User: What is the target, and where does the binder sit on it?

Advisor: It is a response regulator from Sphingobacteriaceae, possibly just one domain. The site is a largely helical surface where aromatic and aliphatic side chains are bordered by acidic ones.

User: The binder is an antibody Fv. Here are the sequences.

Target: MAKRILILDDDKDILYFCSIISEELGLEVETSNTTEDIVSQVQAKSPDIILLDNWMPGPGGLKSIALLKGDVRFKHIPIIFFSANNDFDKIAQNSQADVYLKKPFDVTELEQVILKQLNL

Starting design: VH: DVQLVESGGGLVQPGGSRKLSCAASGFKKNRKTTHWVRQAPEMGLEWVAYIGRSSSTKYYGDTVKGRFTISRDNPKNTLFLQMTSLRSEDTAMYYCARIAIRREDRTVTFAYWGQGTSVTVSS VL: NIMLTQSPSSLAVSAGERVTMSCKSTQSFQSFFDFKHFFAWYQQKPGQSPKLLIYWATKRASGVPDRFTGSGSGTDFTLTINSVQPEDLAVYYCHQMMLPQTFGGGTKLEIK

This is the structural model for those sequences.
């Protein structure tokens, strides 16, 4: 079975490009433009990895990470978190995400992080 | 080995409808054509639509949004473009394409393009 | 929307000459990716479908001769053909993959 990625971002360009990159890696892709009801979304979509932007409608990136990592059903799912340049060190110190990507980032860097987190 | 064949073009009156098809062969199971691009006779290339492999994600160019619908039949490896409310400015050669960004061996093998199917919208 | 402007619209050169053509975008990079990764050049010979030449602004697609070089950053991108051959007669298009995707108007290359 192909691995599944859930991509959460309210920017349609990020959703589109991350979807293309993920599909080229052989992943099945689910997308969402909100962090509203994030635990229910993850339960319904059953992702193997989550790509999450910081600036989102709903509880937002940081609170969503905390909710998922606090849930015994989902705390094992790798979360790749996008952060802005100006906030990178502070967000990294205060977040439970598995990997942090500083914007802007290289397409190759995103691919390598996804493959590493999925052991591919 | 890889072939993309568009069909379903022809002459259509303004306001009419037409469904284009793109049959793909020679691709591996998980590689699908995902784009429609058109080329008007005196204009350049214009991106029309994208559909993701899972078919849950669709995007359209501004000039066709609301009038065109992209879809696919994954078992048949066939991509579709349903066009409605056609206008004279929709007259073009329509290509299906796969624009791939593969990183295997650091090679993008290349975008695949069909030969095109012509749509003429004429009053 | 990101618009691409190519220049010149056409040019004619002798075989062996160096050719440079330009593509300028109305916007530079967005915050999530380096824009060059979503920028490509295509060659369309008469009567043929487009063929990918350069992807990620600078990388040659498989089978593309070394004389083709892509460069640029920000809003300014360039395709260079270092020693034009007769078979390079074509229209060249730049392409950006941000949504909505757009193509440049093309540069027609003729060989004298």
């Amino acid at each position: 079975m192909a691995k599944r990625i859930l991509i959460l971002d309210d920017d349609k360009d990020i959703l589109y490009f991350c979807s293309i990159i993920s599909e080229e890696l052989g992943l099945e892709v689910e997308t969402s433009n909100t962090t509203e009801d994030i635990v229910s979304q993850v339960q319904a979509k059953s992702p193997d990895i989550i790509l999450l932007d910081n600036w989102m409608p709903g509880p937002g990136g940081l609170k969503s990470i905390a909710l998922l990592k606090g849930d015994v059903r989902f705390k094992h799912i790798p979360i790749i978190f996008f952060s802005a340049n100006n906030d990178f060190d502070k967000i990294a110190q205060n977040s439970q995400a598995d990997v942090y990507l500083k914007k802007p980032f290289d397409v190759t860097e995103l691919e390598q992080v996804i493959l590493k987190q999925l052991n591919l | 080995d890889v072939q993309l064949v568009e069909s379903g073009g022809g002459l259509v009156q303004p306001g009419g409808s037409r469904k284009l098809s793109c049959a793909a062969s020679g691709f591996k199971k998980n590689r699908k054509t995902t784009h429609w691009v058109r080329q008007a006779p005196e204009m350049g290339l214009e991106w029309v639509a994208y559909i993701g492999r899972s078919s849950s994600t669709k995007y359209y160019g501004d000039t066709v949004k609301g009038r065109f619908t992209i879809s696919r039949d994954n078992p048949k490896n066939t991509l579709f473009l349903q066009m409605t409310s056609l206008r004279s400015e929709d007259t073009a050669m329509y290509y299906c394409a796969r624009i791939a960004i593969r990183r295997e061996d650091r090679t993008v093998t290349f975008a695949y393009w069909g030969q095109g199917t012509s749509v003429t919208v004429s009053s | 929307n990101i618009m691409l402007t190519q220049s010149p619209s056409s040019l004619a050169v002798s075989a062996g000459e160096r050719v440079t053509m330009s593509c300028k975008s109305t916007q530079s990079f967005q915050s999530f990716f380096d824009f060059k990764h979503f920028f490509a050049w295509y060659q369309q010979k008469p009567g043929q479908s487009p063929k990918l030449l350069i992807y990620w602004a600078t990388k040659r697609a498989s089978g593309v001769p070394d004389r083709f070089t892509g460069s640029g950053s920000g809003t300014d991108f360039t395709l260079t053909i270092n020693s034009v051959q007769p078979e390079d007669l074509a229209v060249y298009y730049c392409h950006q993959m941000m949504l909505p995707q757009t193509f440049g108007g093309g540069t027609k290359l003729e060989i004298k």

What holds them together?

Advisor: Every structure here, like every gain, loss or unchanged result, is a computational estimate rather than a measurement. H: and L: mark the binder's heavy and light chains, target residues have no prefix, and numbering is sequential along each chain.

H:His35, H:Tyr50, H:Tyr59, L:Leu99 and L:Gln101 surround the target's Tyr16, while light-chain phenylalanines and methionines gather around Phe17. H:Arg53 meets Glu23, and H:Arg98 forms a salt bridge with Glu24. Each candidate is compared with the parent, the best design so far.

User: Does H:p.Ile101Val with L:p.Phe32Tyr favour binding or disfavour it?

Advisor: Neither, the prediction suggests, so the parent stays. H:Ile101 only grazes the target, as does the shorter valine. L:Tyr32 keeps the phenylalanine's contacts with Ile14 and Lys103 and its backbone hydrogen bond with Phe105, but leaves Asp13 and Phe17. New packing of L:Phe33 against Ile14 may compensate.

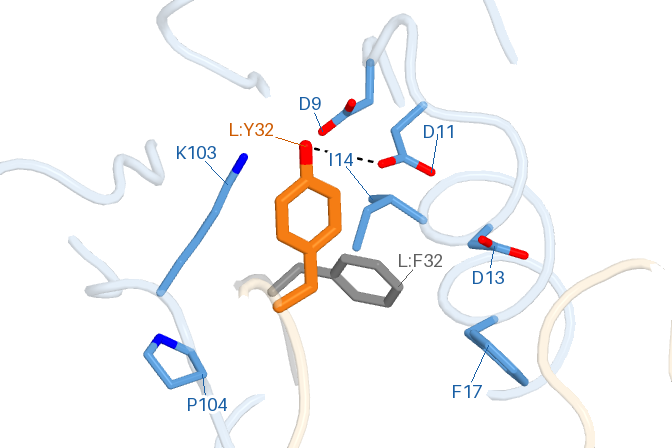
L:p.Phe32Tyr near Asp13, Ile14, Phe17 and Lys103, with the old side chain gray, the new one orange and target residues blue. Throughout, dashed lines are the polar contacts of just the one model drawn; the discussion ignores those that don't recur across predictions.

User: For H:p.Tyr59Met with L:p.Phe33Tyr, which way does binding move, if at all?

Advisor: Downward: predicted binding deteriorates, and both are dropped. In the parent, H:Tyr59 rests against Tyr16, and L:Phe33 sits among Phe17, Ile21, Phe105, Val107 and Leu110. A hydroxyl could be costly in such oily surroundings, but the candidate cannot be placed reliably, so the cause is uncertain.

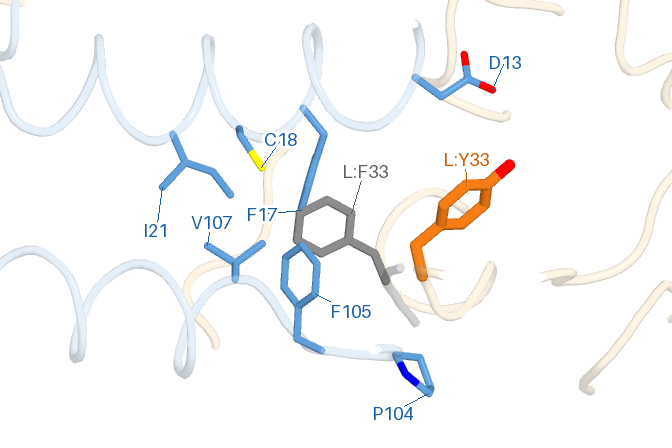
L:p.Phe33Tyr with the target's Phe17, Ile21, Phe105 and Val107.

User: How does the candidate with H:p.Arg53Tyr and H:p.Thr57Leu bind compared with the parent?

Advisor: Far more tightly in the model, and it becomes the parent. H:Thr57 only brushes Thr31, whereas leucine lies against both Leu15 and Thr31, plausibly burying more nonpolar surface. H:Tyr53 keeps the backbone hydrogen bond to Glu23 without arginine's packing there. H:Thr33 and H:Ser54 add hydrogen bonds to Glu23, although light-chain contacts with Val107 and Phe17 lapse. The credit belongs to the pair.

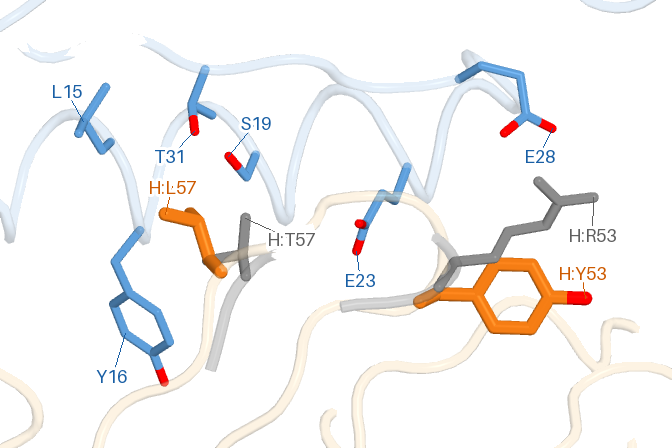
H:p.Arg53Tyr and H:p.Thr57Leu with the target's Leu15, Glu23 and Thr31.

User: Up, down or flat: binding after H:p.Val108Ile?

Advisor: Flat, by prediction, so the parent stands. Valine scarcely reaches Ile20, while isoleucine, one carbon larger, settles against Phe17 and Ile20. The chemistry matches, but this added contact alone brings no clear benefit.

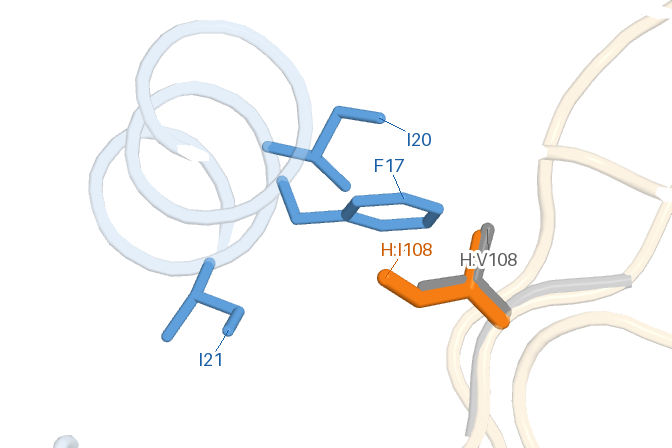
H:p.Val108Ile with the target's Phe17, Ile20 and Ile21.

User: Might L:p.Leu99Tyr be expected to alter binding?

Advisor: Yes, poorer binding is expected, and leucine stays. Leucine touches Lys12 and Tyr16 and makes a backbone hydrogen bond to Asp13; tyrosine retains only Tyr16. The binder shifts, losing hydrogen bonds from H:His35 to Tyr16 and H:Thr33 to Glu23. The ring may be too bulky here.

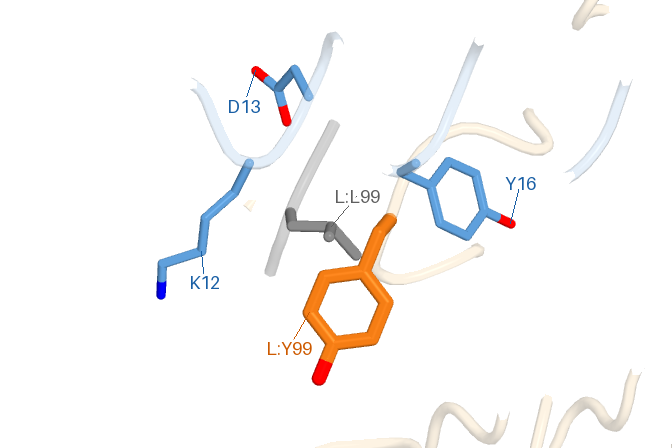
L:p.Leu99Tyr with the target's Lys12, Asp13 and Tyr16.

User: Sort H:p.Tyr50Phe with L:p.Leu99Val: stronger binder, weaker binder or no change?

Advisor: Weaker binder, as computed, so neither is kept. H:Phe50 still meets Tyr16, and L:Val99 keeps leucine's partners. Elsewhere, H:Ser54 loses its hydrogen bonding to Glu23 and H:Thr33 leaves Ile20. Trimming these side chains may subtly change how the loops sit, though either mutation could be responsible.

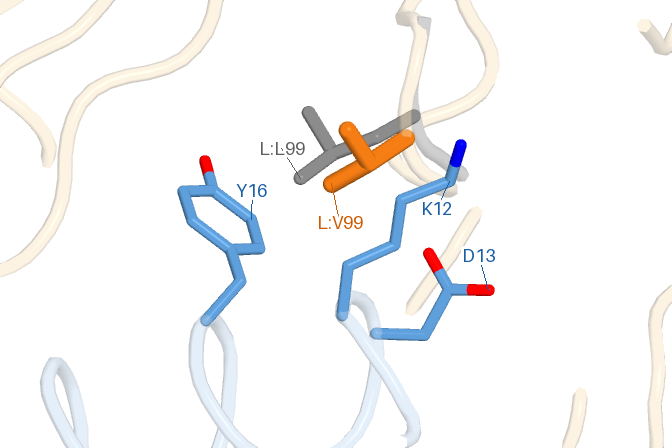
L:p.Leu99Val with the target's Lys12, Asp13 and Tyr16.

User: Does H:p.Gly52Tyr favour binding or disfavour it?

Advisor: It strongly disfavours predicted binding and is discarded. Glycine hardly reaches Glu23, whereas tyrosine presses against Tyr16, Ser19 and Thr31 and hydrogen-bonds to the backbone of Leu15 and Tyr16. However, H:His35 loses its hydrogen bond to Tyr16, and H:Ser54 its backbone bond to Glu23. The large ring seems to make its contacts at its neighbours' expense.

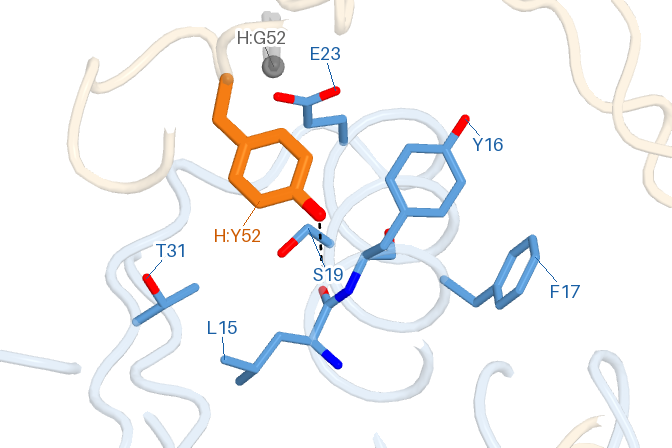
H:p.Gly52Tyr with the target's Leu15, Tyr16, Ser19 and Thr31.

User: For H:p.Lys29Asn with H:p.Val108Ile, which way does binding move, if at all?

Advisor: Upward: modelled binding improves, making this the parent. H:Ile108 again reaches Phe17 and Ile20, while neither lysine nor asparagine at H:29 holds a lasting target contact. H:Thr33 lets go of Ile20 and Glu23. Since the isoleucine alone is neutral, H:Asn29 appears to matter, by itself or in combination, but the contacts do not explain how.

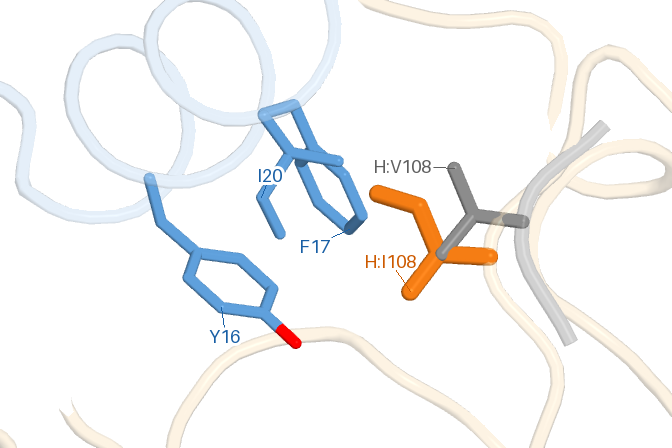
H:p.Val108Ile with the target's Tyr16, Phe17 and Ile20.

User: How does the H:p.Arg31Asn candidate bind compared with the parent?

Advisor: Much as the parent does, by prediction, and it is not adopted. Neither side chain engages the target consistently. The salt bridge from H:Lys32 to Glu24 disappears, as does H:Ile101's packing against Ile20 and Glu24, at no evident cost.

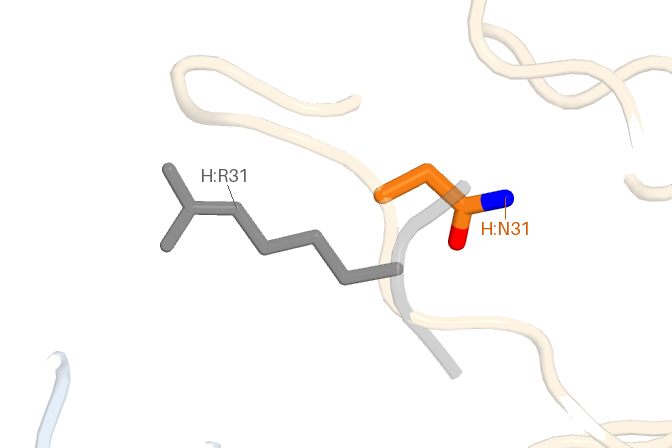
H:p.Arg31Asn, with no target residue near enough to be drawn.

User: Up, down or flat: binding after H:p.Ser55Glu with L:p.Phe38Leu?

Advisor: Flat in the model, so the parent is unchanged. Glutamate gives up serine's backbone hydrogen bond to Glu23 and its contact with Val29. New hydrogen bonds from H:Ser56 and H:Tyr59 to the target's backbone may offset that. L:Leu38 touches Phe17, as the phenylalanine does.

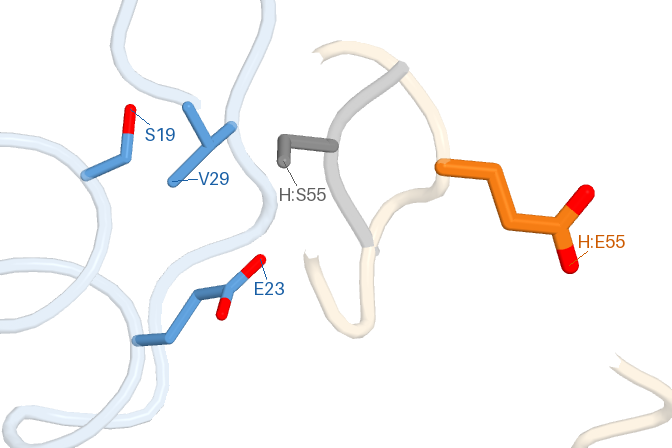
H:p.Ser55Glu with the target's Ser19, Glu23 and Val29.

User: Might H:p.Tyr53Met with L:p.Leu99Tyr be expected to alter binding?

Advisor: Yes, much poorer binding is expected, and both are dropped. H:Met53 leans on Glu23 but lacks tyrosine's backbone hydrogen bond to it. L:Tyr99 keeps Asp13 and Tyr16 but loses Lys12, and H:His35 parts from Tyr16. That again suggests crowding at L:99, though the methionine may add to the damage.

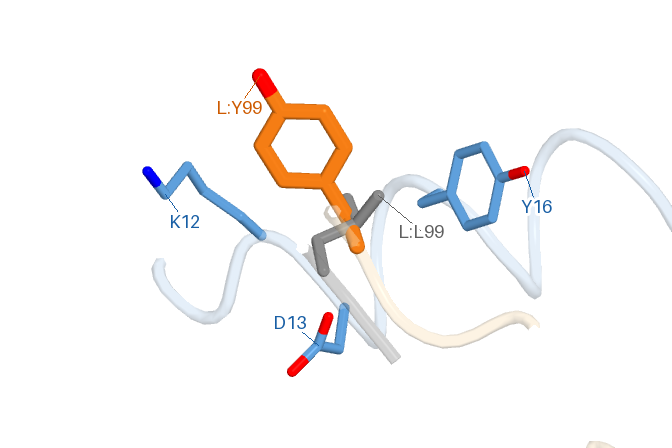
L:p.Leu99Tyr beside the target's Lys12, Asp13 and Tyr16.

User: Sort H:p.Tyr53His with L:p.Leu99Val: stronger binder, weaker binder or no change?

Advisor: Weaker binder, by prediction, so the parent stays. Histidine preserves the backbone bond to Glu23, and valine preserves the contacts with Lys12, Asp13 and Tyr16, leaving the decline unexplained. Both candidates carrying L:Val99 fare worse, hinting that leucine's reach matters, but neither tests it alone.

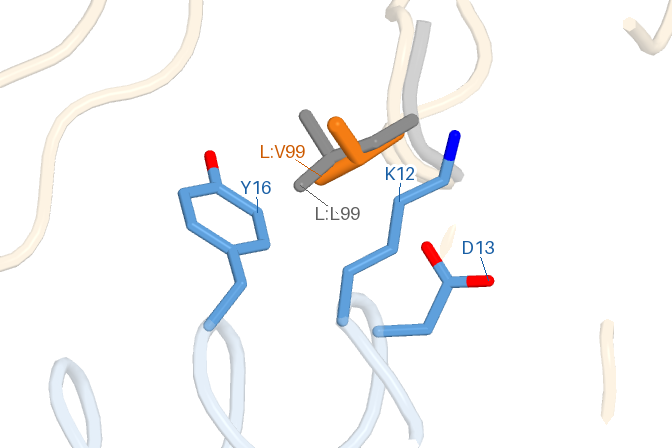
L:p.Leu99Val beside the target's Lys12, Asp13 and Tyr16.

User: Does H:p.Gly52Asn favour binding or disfavour it?

Advisor: It favours predicted binding, and this candidate becomes the parent. Where glycine offers almost nothing, asparagine hydrogen-bonds to Ser19 and rests against Glu23. The loop's contacts redistribute: H:Ser54 and H:Ser56 engage Val29, H:Ser55 releases Glu23 and Val29, and H:Tyr59 leaves Tyr16. A compact amide probably suits a polar space too tight for tyrosine.

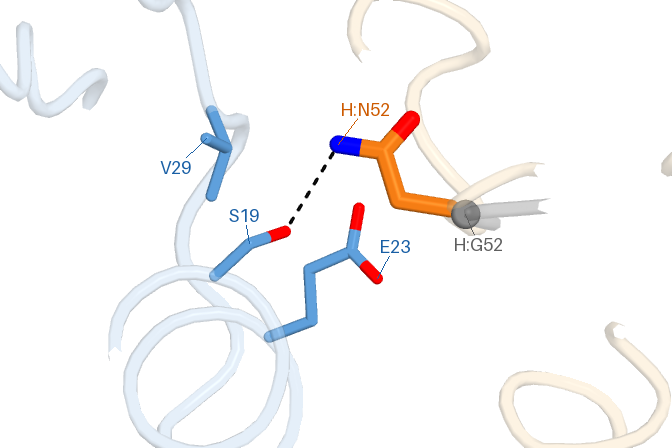
H:p.Gly52Asn with the target's Ser19, Glu23 and Val29.

User: For H:p.Arg106Glu with L:p.Phe33Asn, which way does binding move, if at all?

Advisor: Sharply downward in the model, so neither is kept. L:Phe33 nestles against Ile14, Phe17 and Phe105; asparagine abandons the first two, lying along Pro104, Phe105 and Asp106 and hydrogen-bonding to the last. H:Glu106 keeps arginine's hydrogen bond to Thr108 but loses Val107. Reduced hydrophobic burial and added negative charge near an acidic target are both plausible causes.

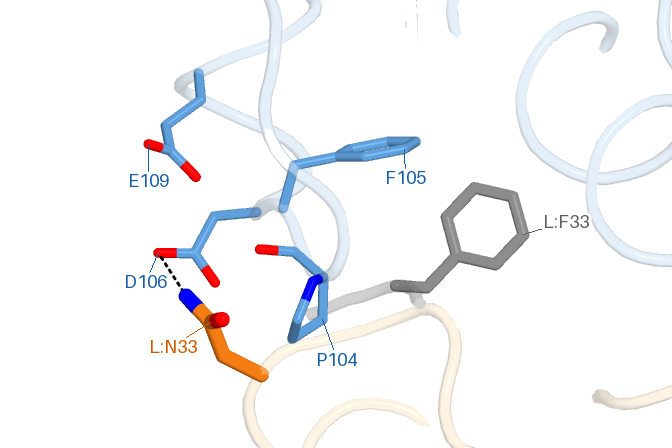
L:p.Phe33Asn near the target's Pro104, Phe105 and Asp106, with the old binder overlaid on the new pose.

User: How does the candidate with only L:p.Phe38Leu bind compared with the parent?

Advisor: About as tightly, as computed, so phenylalanine remains. Both side chains contact Phe17, suggesting that nonpolar bulk suffices without a ring. H:Arg103 loses its salt bridge with Glu24 with no apparent penalty.

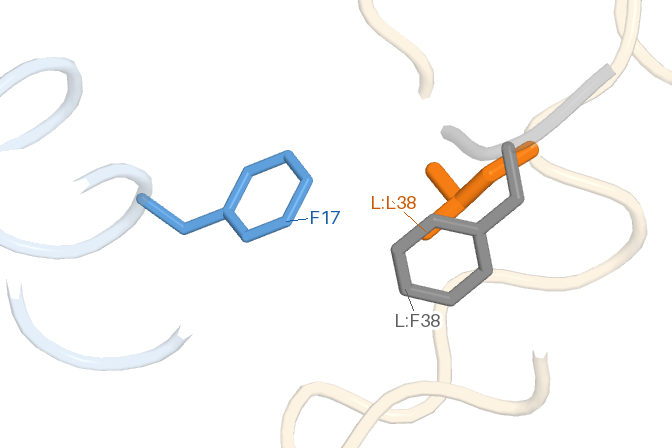
L:p.Phe38Leu with the target's Phe17.

User: Which design is best overall?

Advisor: The one carrying H:p.Lys29Asn, H:p.Gly52Asn, H:p.Arg53Tyr, H:p.Thr57Leu and H:p.Val108Ile, with its light chain unchanged. It is predicted to bind far better than the start, through a confidently modelled interface.

Final design: VH: DVQLVESGGGLVQPGGSRKLSCAASGFKNNRKTTHWVRQAPEMGLEWVAYINYSSSLKYYGDTVKGRFTISRDNPKNTLFLQMTSLRSEDTAMYYCARIAIRREDRTITFAYWGQGTSVTVSS VL: NIMLTQSPSSLAVSAGERVTMSCKSTQSFQSFFDFKHFFAWYQQKPGQSPKLLIYWATKRASGVPDRFTGSGSGTDFTLTINSVQPEDLAVYYCHQMMLPQTFGGGTKLEIK

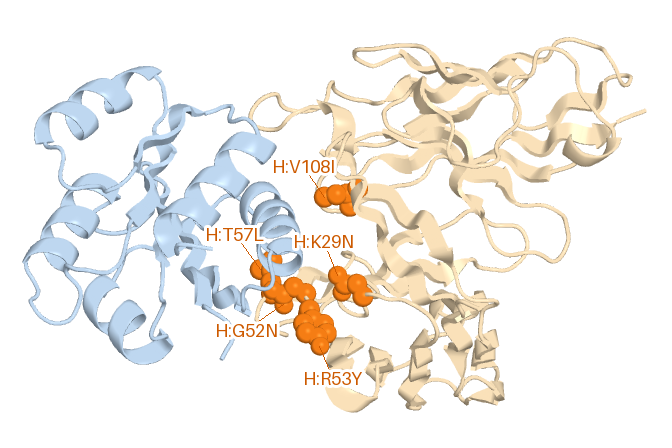
The whole final complex, with the target pale blue, the binder pale orange and side chains that differ from the start as orange spheres.

User: What does this target want from a binder?

Advisor: The predictions favour nonpolar cover for its hydrophobic face: L:Phe32 and L:Phe33 around Ile14, L:Phe33 and H:Ile108 against Phe17, and heavy-chain isoleucines over Ile20. L:38 accepts phenylalanine or leucine. Tyr16 is best served by packing from L:Leu99 and H:Tyr50 and hydrogen bonds from H:His35 and L:Gln101.

At the edges, they favour a small polar side chain, asparagine, at H:52 for Ser19, and the pairing of H:Tyr53 with H:Leu57, which covers Leu15 and Thr31. H:Ser54 hydrogen-bonds to Glu23, and H:Arg106 to Thr108.

They argue against tyrosine at H:52 or L:99 and, less certainly because the mutations come in pairs, against valine at L:99, more polar residues at L:33 and glutamate at H:106. Extra contacts alone are no guarantee, especially when they disturb the hydrogen bonding around Tyr16 and Glu23.